Interviewer: What is the starting design, and how does it sit on its target?

Designer: It is an antibody Fv against the potassium binding protein Kbp. All structures and binding effects here come from computational prediction, with nothing measured.

Interviewer: These are the sequences.

Target: MGLFDFVKDAGEKILDAFAGNAHAQGTAIEDSLKKQGIPGADKVKVEVNGDKAVVTGEGLTQEEKEKILVAAGNIKGISSVDDKVVTDAPAANESDYYTVKSGDTLSAISKSVYGDANQYNKIFEANKPMLSHPDKIYPGQKLRIPQ

Starting design: VH: EVQLVESGGGLIQPGGSLRLSCVVSGFNINNYLMSWIRQAPGKGLEWVSVISVSGSTDYADSVKGRFTISRDSSQNTLYLQMNSLRAEDTAVYYCARLWLSKEAWGQGTLVTVSS VL: DIQMTQSPSPLSASVGDRVTITCQASQDIGSYLNWYQQKPGKAPKLLIHDTDTLQAGVPSRFSGSGSGTDFTFTISSLQPEDIATYYCQQRYDYPWTFGGGTKVEIK

This is the structural model for those sequences.
Amino acid sequence: MGLFDFVKDAGEKILDAFAGNAHAQGTAIEDSLKKQGIPGADKVKVEVNGDKAVVTGEGLTQEEKEKILVAAGNIKGISSVDDKVVTDAPAANESDYYTVKSGDTLSAISKSVYGDANQYNKIFEANKPMLSHPDKIYPGQKLRIPQ
Amino acid sequence: EVQLVESGGGLIQPGGSLRLSCVVSGFNINNYLMSWIRQAPGKGLEWVSVISVSGSTDYADSVKGRFTISRDSSQNTLYLQMNSLRAEDTAVYYCARLWLSKEAWGQGTLVTVSS
Amino acid sequence: DIQMTQSPSPLSASVGDRVTITCQASQDIGSYLNWYQQKPGKAPKLLIHDTDTLQAGVPSRFSGSGSGTDFTFTISSLQPEDIATYYCQQRYDYPWTFGGGTKVEIK
Repeated sequence: MGLFDFVKDAGEKILDAFAGNAHAQGTAIEDSLKKQGIPGADKVKVEVNGDKAVVTGEGLTQEEKEKILVAAGNIKGISSVDDKVVTDAPAANESDYYTVKSGDTLSAISKSVYGDANQYNKIFEANKPMLSHPDKIYPGQKLRIPQ
Repeated sequence: EVQLVESGGGLIQPGGSLRLSCVVSGFNINNYLMSWIRQAPGKGLEWVSVISVSGSTDYADSVKGRFTISRDSSQNTLYLQMNSLRAEDTAVYYCARLWLSKEAWGQGTLVTVSS
Repeated sequence: DIQMTQSPSPLSASVGDRVTITCQASQDIGSYLNWYQQKPGKAPKLLIHDTDTLQAGVPSRFSGSGSGTDFTFTISSLQPEDIATYYCQQRYDYPWTFGGGTKVEIK
């Protein structure tokens, strides 16, 4: 199931150093996921095809898959992610997603989606460790919004 | 399959009370922001009330103090207790799950407040 | 309360026309604005959330833009099935107010 579109011009700038080399770009994304400490990063392979990241892997939980796909898609230069990850069990408790806009805070997003600004930590935890701090979000970044 | 089914509407005199129910299926009512929205005949949409995932509530000024939103997770049902009803409360009342890409609405129940 | 002023109301256009509906908030609401379509006798249907994000299954001829206080909803090429009333709603702060609606008709 194709996951979704991402804002191409937002995110970590690691692919420009490997322009024209799809294999190196895929490896750069894989290395970034591991460096960030994204759970299950060692179980996936990433192929870059233009501005599309194709993510394959198996032996992941649904949460691990979602965190990996979102972190991969938030790399600058990626406009879509193709989900070819196989989870250990049938998908359950799938998150929704939100693209950060200028001026957003996790508290304001939390009020919009949960009706309560005080639930912002639920969003932070759903996007950790990609997010290192609740205040470190940027326009164009896509976030998991858990149930 | 997600469904929201409202009931409890009807004709009532000014000053009376009604309780609306919205029985939901296909999801756990506690996991989502739930809301009542109303539409007077021939008029636009008016947000009425919300109960957040955490259970906190808020209301439109026009109904504050008269209407109470609540939910019962064991019956997967949202309620709207409407007291001290006025003619201007006449409307179709919609129950809605308000959630990003997973928003869902019921078909509405008509409340008519008339002498 | 945040007032939402929606225009035009009503609107007549021909099939194939570009239709533009605007919504103005009485204060800065960031990008927390939704667009709904409602056909007679039916519940409203969310088309666009958070200014510009289309719901699944919504045709690409629908789009939204704006931020702050000024928002625009566009149908790039009006189709007969687009006859409906359209509403904006802000979700920045309670009460989550709607615009007054724009009834779109084919002339």

How do we tell the residues apart?

Designer: H: and L: mark the heavy and light chains, each numbered sequentially, and unprefixed residues belong to Kbp. In CDR-H3, H:Trp99 and H:Leu100 cover a patch formed by Asp96, Val113, Tyr114 and Ile145, while H:Ser101 hydrogen bonds to Asp96. CDR-H1 and CDR-H2 meet Tyr114 and the loop after it. The light chain lies against the helix bearing Ala108 and Ser112, with salt bridges from L:Asp52 to Lys101 and from L:Asp93 to Lys111.

Interviewer: What does H:K102Y/L:D50S do in the first round?

Designer: Predicted affinity is about the same, so the start remains the working design. In CDR-H3, H:Lys102 hydrogen bonds to the Glu94 backbone, whereas tyrosine rests on Asp96. In CDR-L2, the shorter serine largely gives up the contacts L:Asp50 makes with Tyr98 and Lys101. Either those contacts matter little or the replacements offset each other.

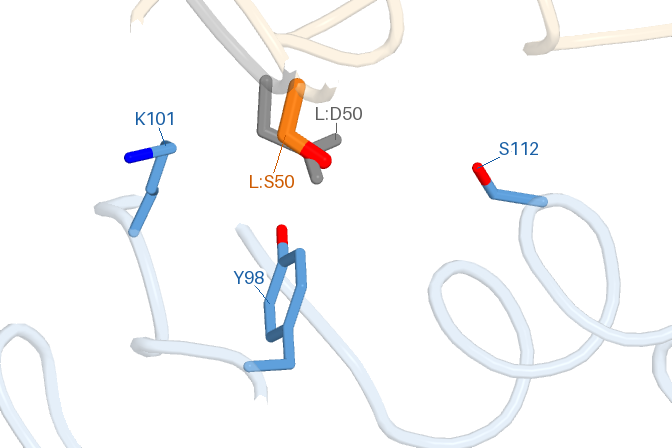
L:D50S near Tyr98, Lys101 and Ser112, with the old side chain gray, the new one orange and target residues blue. Only one of the repeated predictions is pictured each time, with dashes for its possible hydrogen bonds; the text counts only contacts that most of the models share.

Interviewer: And H:S56H/L:Y94D?

Designer: There is no real change in predicted binding, and neither is kept. Position H:56 in CDR-H2 goes from grazing Gly115 and Asp116 to having no stable contact. In CDR-L3, L:Asp94 trades tyrosine's packing and its hydrogen bond to Gly115 for a salt bridge with Lys111. But L:Asp93 loses its own bridge to that lysine, so the charge pair simply moves. A backbone bond from H:Val53 to Tyr114 also goes.

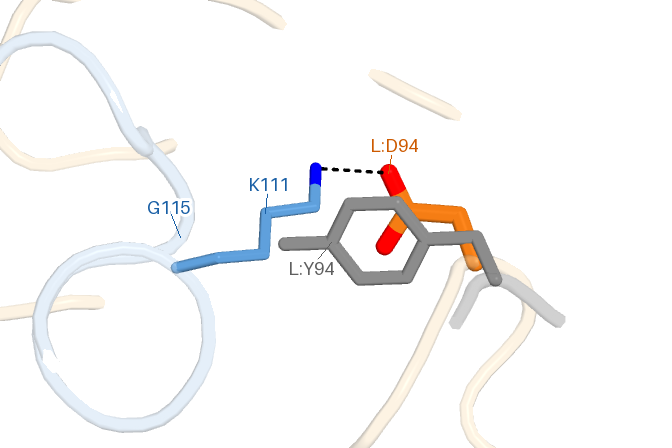
L:Y94D beside Lys111 and Gly115.

Interviewer: How does H:L33F/H:K102N fare?

Designer: It is expected to be a much weaker binder and is dropped. No reliable pose emerges, so the new contacts are unknown. H:Leu33 in CDR-H1 normally fits against Tyr114 and Gly115, where a rigid ring may lack room, but H:Lys102, which bonds to Glu94, changes too.

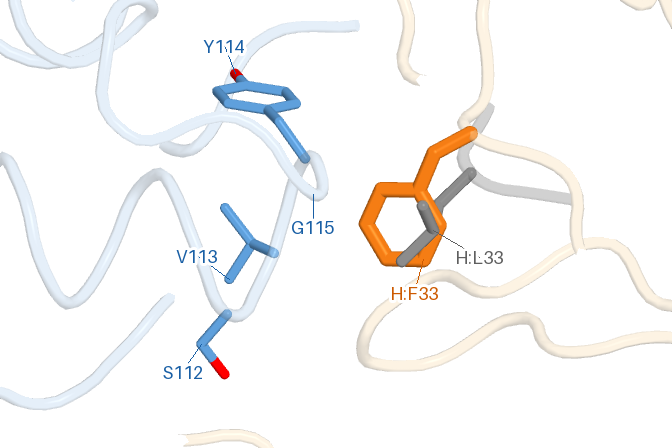
H:L33F with target residues Ser112 through Gly115.

Interviewer: What about L:S31P/L:R91V?

Designer: Predicted affinity is far lower, with an uncertain pose, so the start stays. L:Ser31 in CDR-L1 leans on Lys101, and L:Arg91 in CDR-L3 only brushes Ser112. Proline restricts the backbone and valine removes a long, charged side chain, so either might disturb its loop.

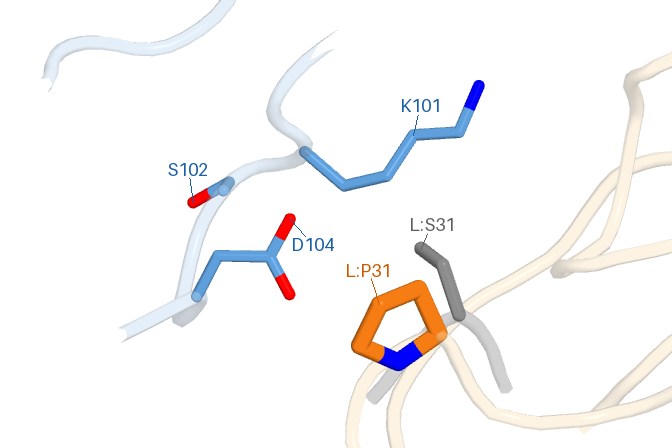
L:S31P near Lys101, Ser102 and Asp104.

Interviewer: What happens with L:Y32F?

Designer: It is predicted to bind more tightly and becomes the working design. This CDR-L1 tyrosine hydrogen bonds to Asp104 and packs against Ala108 and Ser112. Phenylalanine loses the hydrogen bond, keeps the packing and adds Ile109. I infer that a fully nonpolar ring settles better on this helix face, outweighing what the hydroxyl offers.

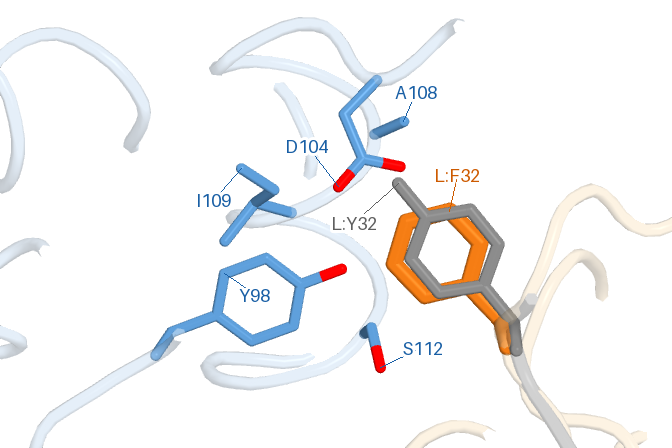
L:Y32F among Tyr98, Asp104, Ala108, Ile109 and Ser112.

Interviewer: And H:S52I/H:K102Y on that background?

Designer: Predicted affinity holds level, and the pair is left behind. Isoleucine in CDR-H2 extends serine's contact with Gly115 to Asp116, and H:Tyr102 again swaps the Glu94 bond for packing on Asp96. Meanwhile H:Val53 loses Tyr114 and H:Ser54 loses its bond to Asp116, so gains and losses may cancel.

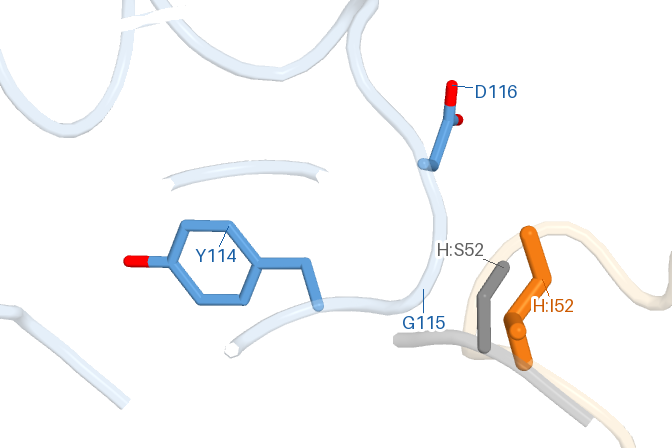
H:S52I beside Tyr114, Gly115 and Asp116.

Interviewer: Where does H:W99G/L:F32I lead?

Designer: To about the same predicted affinity, so the working design stands. Glycine forfeits tryptophan's contacts with Asp96, Tyr114 and Ile145 through Gln147, and L:Ile32 holds only Ala108. H:Leu100 picks up Tyr98, but the contacts do not really explain why so much lost packing costs so little.

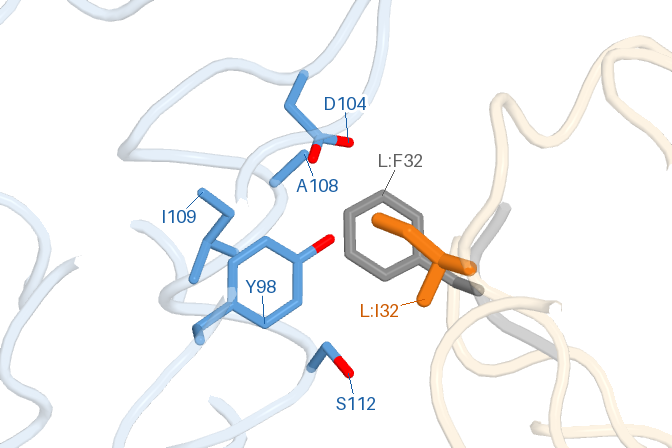
L:F32I with Tyr98, Asp104, Ala108, Ile109 and Ser112.

Interviewer: What comes of H:W99F/L:S31G?

Designer: This is expected to be a stronger binder, and both replacements are carried forward. H:Phe99 keeps most of tryptophan's partners, losing Pro146 and gaining Val113, while L:Gly31 eases away from Lys101. The smaller ring may fit the patch better, or glycine may help the neighboring L:Phe32 settle. This round cannot separate the two.

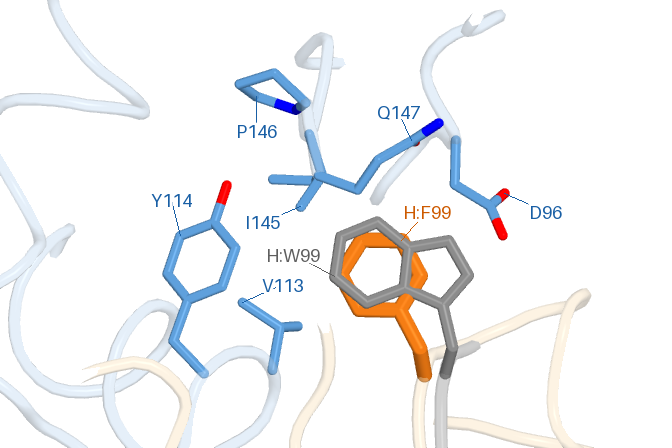
H:W99F among Asp96, Val113, Tyr114, Ile145, Pro146 and Gln147.

Interviewer: How about H:L33Y?

Designer: The design is predicted to bind far more weakly, so leucine stays. Tyrosine gains packing and a hydrogen bond at Val113 and still touches Tyr114, but leaves Gly115. Nearby, H:Ser52 loses Gly115 and H:Val53 loses both its packing and its backbone bond with Tyr114. The ring probably needs more room than this spot offers, and a new hydrogen bond does not compensate.

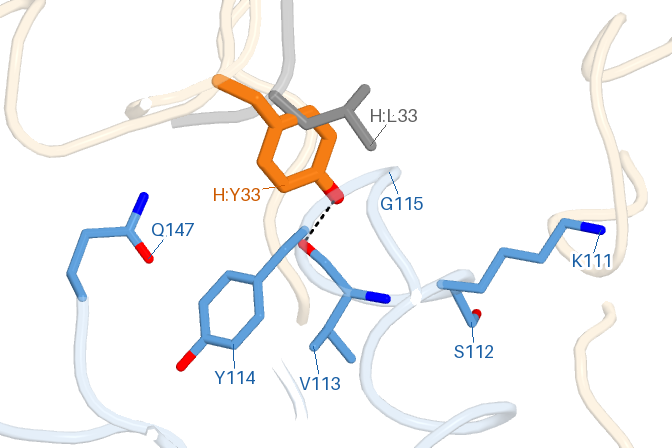
H:L33Y with Lys111 through Gly115 and Gln147.

Interviewer: And H:L100F?

Designer: Predicted affinity is much lower, and it is discarded. Phenylalanine keeps leucine's contacts with Asp96, Val113 and Ile145 and adds Tyr98, so the contacts alone do not account for the drop. Perhaps a flat, rigid ring strains a space that branched leucine fills comfortably.

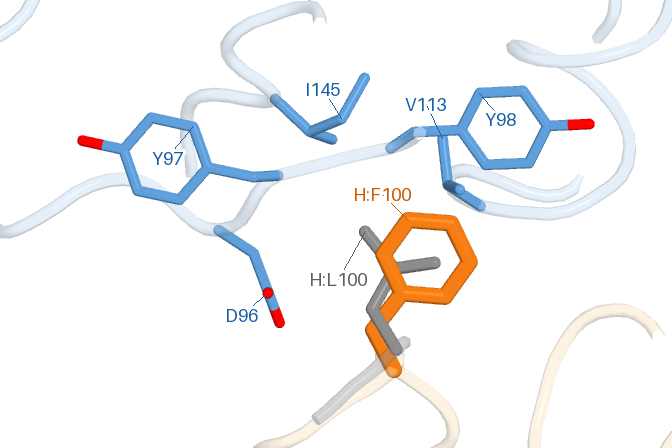
H:L100F among Asp96, Tyr97, Tyr98, Val113 and Ile145.

Interviewer: What does L:F32V/L:H49I give?

Designer: A far weaker predicted binder with no dependable pose, so neither is adopted. L:Phe32 by now spans Tyr98, Ala108, Ile109 and Ser112, which valine is probably too short to do. Yet isoleucine there was tolerated in another pairing. L:His49, a framework residue with no steady hold on Kbp, could matter by supporting the loops.

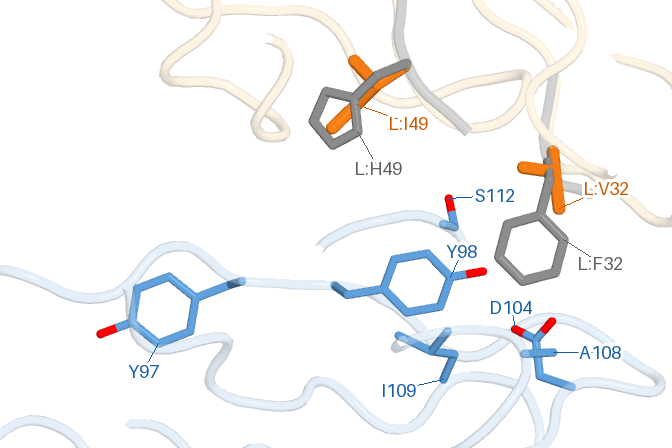
L:F32V/L:H49I near Tyr97, Tyr98, Asp104, Ala108, Ile109 and Ser112.

Interviewer: And L:G31S/L:F32Y, which restores the original light chain?

Designer: It is predicted to bind much more weakly, so glycine and phenylalanine remain. L:Ser31 regains Lys101 and L:Tyr32 bonds to Asp104 again, but the ring loses Tyr98 and Ile109. That agrees with the earlier preference for phenylalanine, and suggests H:Phe99 cannot sustain the gains by itself.

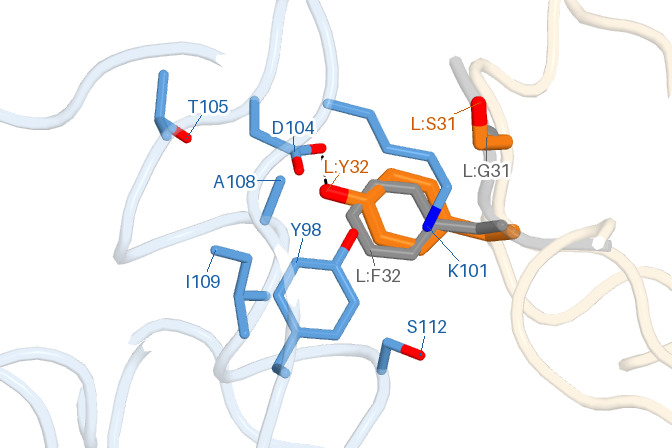
L:G31S/L:F32Y with Tyr98, Lys101, Asp104, Thr105, Ala108, Ile109 and Ser112.

Interviewer: What is the result of H:S52F/H:F99T?

Designer: Predicted affinity is lower, and the pair is set aside. H:Thr99 only skims Asp96 and Gln147, leaving the nonpolar patch. H:Phe52 adds Tyr114 to its Gly115 contact, while H:Val53 loses Tyr114 and H:Leu33 loses Gly115. New contacts from H:Leu100 and L:Arg91 do not make up the difference. Since glycine at H:99 was tolerated in one pairing, crowding at H:52 may contribute.

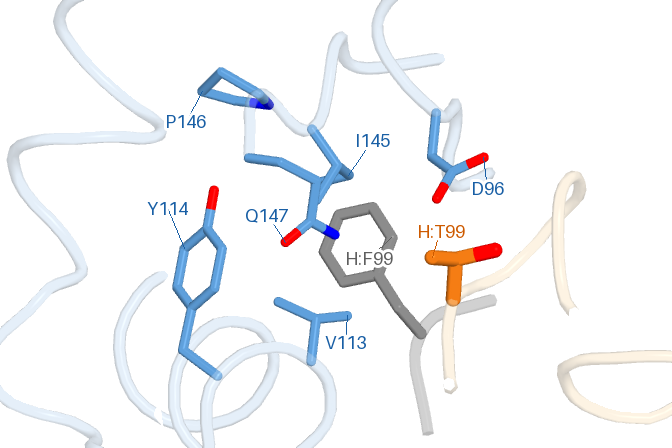
H:F99T with Asp96, Val113, Tyr114, Ile145, Pro146 and Gln147.

Interviewer: How does H:L33G/L:D50M turn out?

Designer: It is expected to be a considerably weaker binder and is not kept. H:Gly33 hardly reaches Tyr114, and H:Val53 lets go of it too, despite some new packing elsewhere. L:Met50 rests on Tyr98 as aspartate does. I suspect the gap left by leucine, though methionine's effect is not isolated.

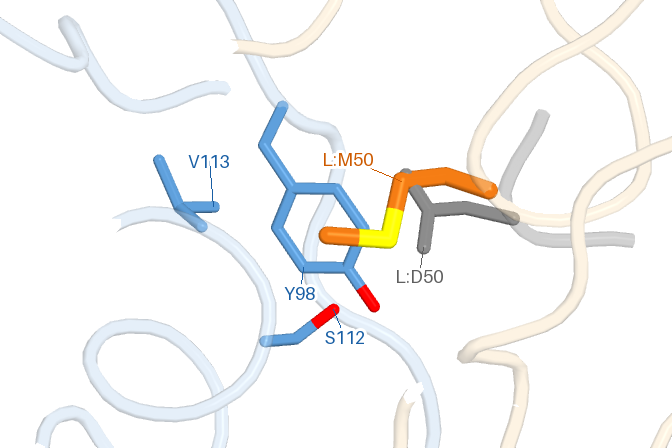
L:D50M beside Tyr98, Ser112 and Val113.

Interviewer: What about H:Y32L/H:S101P?

Designer: Predicted affinity falls sharply and the pose is doubtful, so nothing carries over. H:Tyr32 in CDR-H1 normally packs against Gln147, and H:Ser101 bonds to Asp96 through both backbone and side chain. Proline has neither an amide hydrogen nor a hydroxyl to give that carboxylate, a plausible cause, although H:Leu32 may share in it.

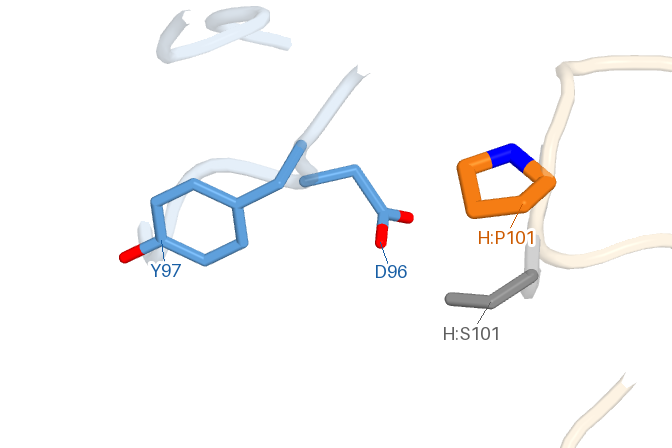
H:S101P next to Asp96 and Tyr97.

Interviewer: And H:D58Y/L:W96S?

Designer: Predicted affinity is higher, and both join the working design. H:Asp58 in CDR-H2 has no lasting contact, and tyrosine just grazes Gly115. In CDR-L3, serine gives up tryptophan's packing on Ser112. The new bonds form elsewhere, from H:Ser52 and the backbones of H:Val53 and H:Ser54 to Asp116, while H:Leu33 loses Gly115 and L:Tyr94 loses Lys111 and its Gly115 bond. Removing bulk, or a negative charge near Asp116, may let CDR-H2 close around that aspartate.

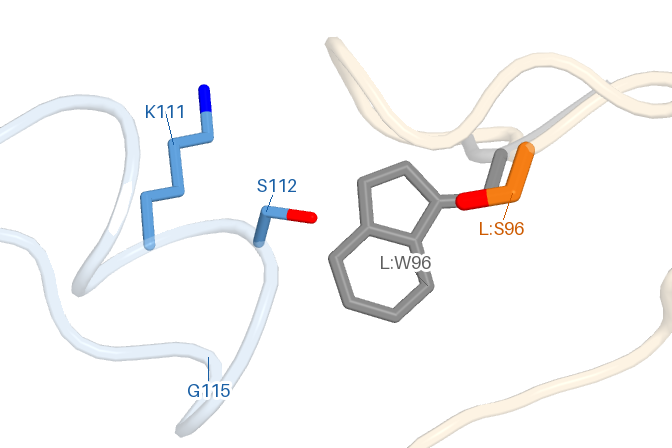
L:W96S near Lys111, Ser112 and Gly115.

Interviewer: What does H:L100N/L:Y92T do?

Designer: It is predicted to bind more weakly, so the working design is unchanged. Polar asparagine loses Ile145 and retains only faint contact with Asp96 and Val113. Position L:92 in CDR-L3 scarcely meets Lys111 either way, but backbone bonds from L:Asp50 to Lys101 and L:Arg91 to Ser112 disappear. Losing leucine's nonpolar fit seems the likelier cause.

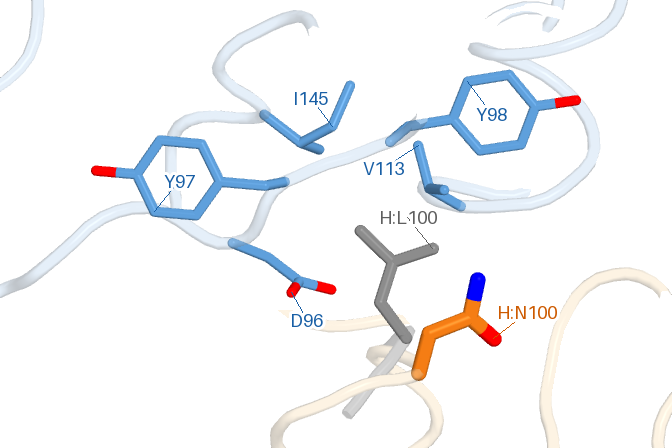
H:L100N with Asp96, Tyr97, Tyr98, Val113 and Ile145.

Interviewer: Which design is best overall?

Designer: The one carrying H:D58Y/H:W99F/L:S31G/L:Y32F/L:W96S. Its interface is confidently modelled, and it is predicted to bind far more tightly than the start.

Final design: VH: EVQLVESGGGLIQPGGSLRLSCVVSGFNINNYLMSWIRQAPGKGLEWVSVISVSGSTYYADSVKGRFTISRDSSQNTLYLQMNSLRAEDTAVYYCARLFLSKEAWGQGTLVTVSS VL: DIQMTQSPSPLSASVGDRVTITCQASQDIGGFLNWYQQKPGKAPKLLIHDTDTLQAGVPSRFSGSGSGTDFTFTISSLQPEDIATYYCQQRYDYPSTFGGGTKVEIK

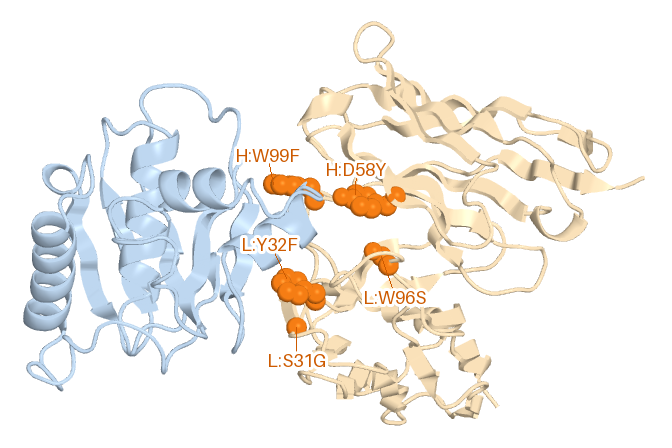
The final complex, with Kbp pale blue, the binder pale orange and side chains that differ from the start as orange spheres.

Interviewer: So what does Kbp want from a binder?

Designer: The predictions favor well-fitted nonpolar side chains bordered by polar contacts. Phenylalanine at L:32, against Tyr98, Ala108, Ile109 and Ser112, is the one gain traced to a single replacement. Leucine is preferred at H:33, against Tyr114, and at H:100, against Val113 and Ile145. Phenylalanine suits H:99, though a ring there is not always essential.

Around these, the best design offers hydrogen bond donors to the target's aspartates, with H:Ser101 at Asp96 and H:Ser52 through H:Ser54 at Asp116. Its own L:Asp52 and L:Asp93 pair with Lys101 and Lys111. L:Gly31, H:Tyr58 and L:Ser96 make little contact and are supported only as parts of pairs.

The predictions argue most clearly against tyrosine at H:33 or L:32 and phenylalanine at H:100. With less certainty, they disfavor glycine at H:33, asparagine at H:100 and proline at L:31 or H:101. On this surface, an extra contact or hydrogen bond appears to be worth less than a side chain of the right shape.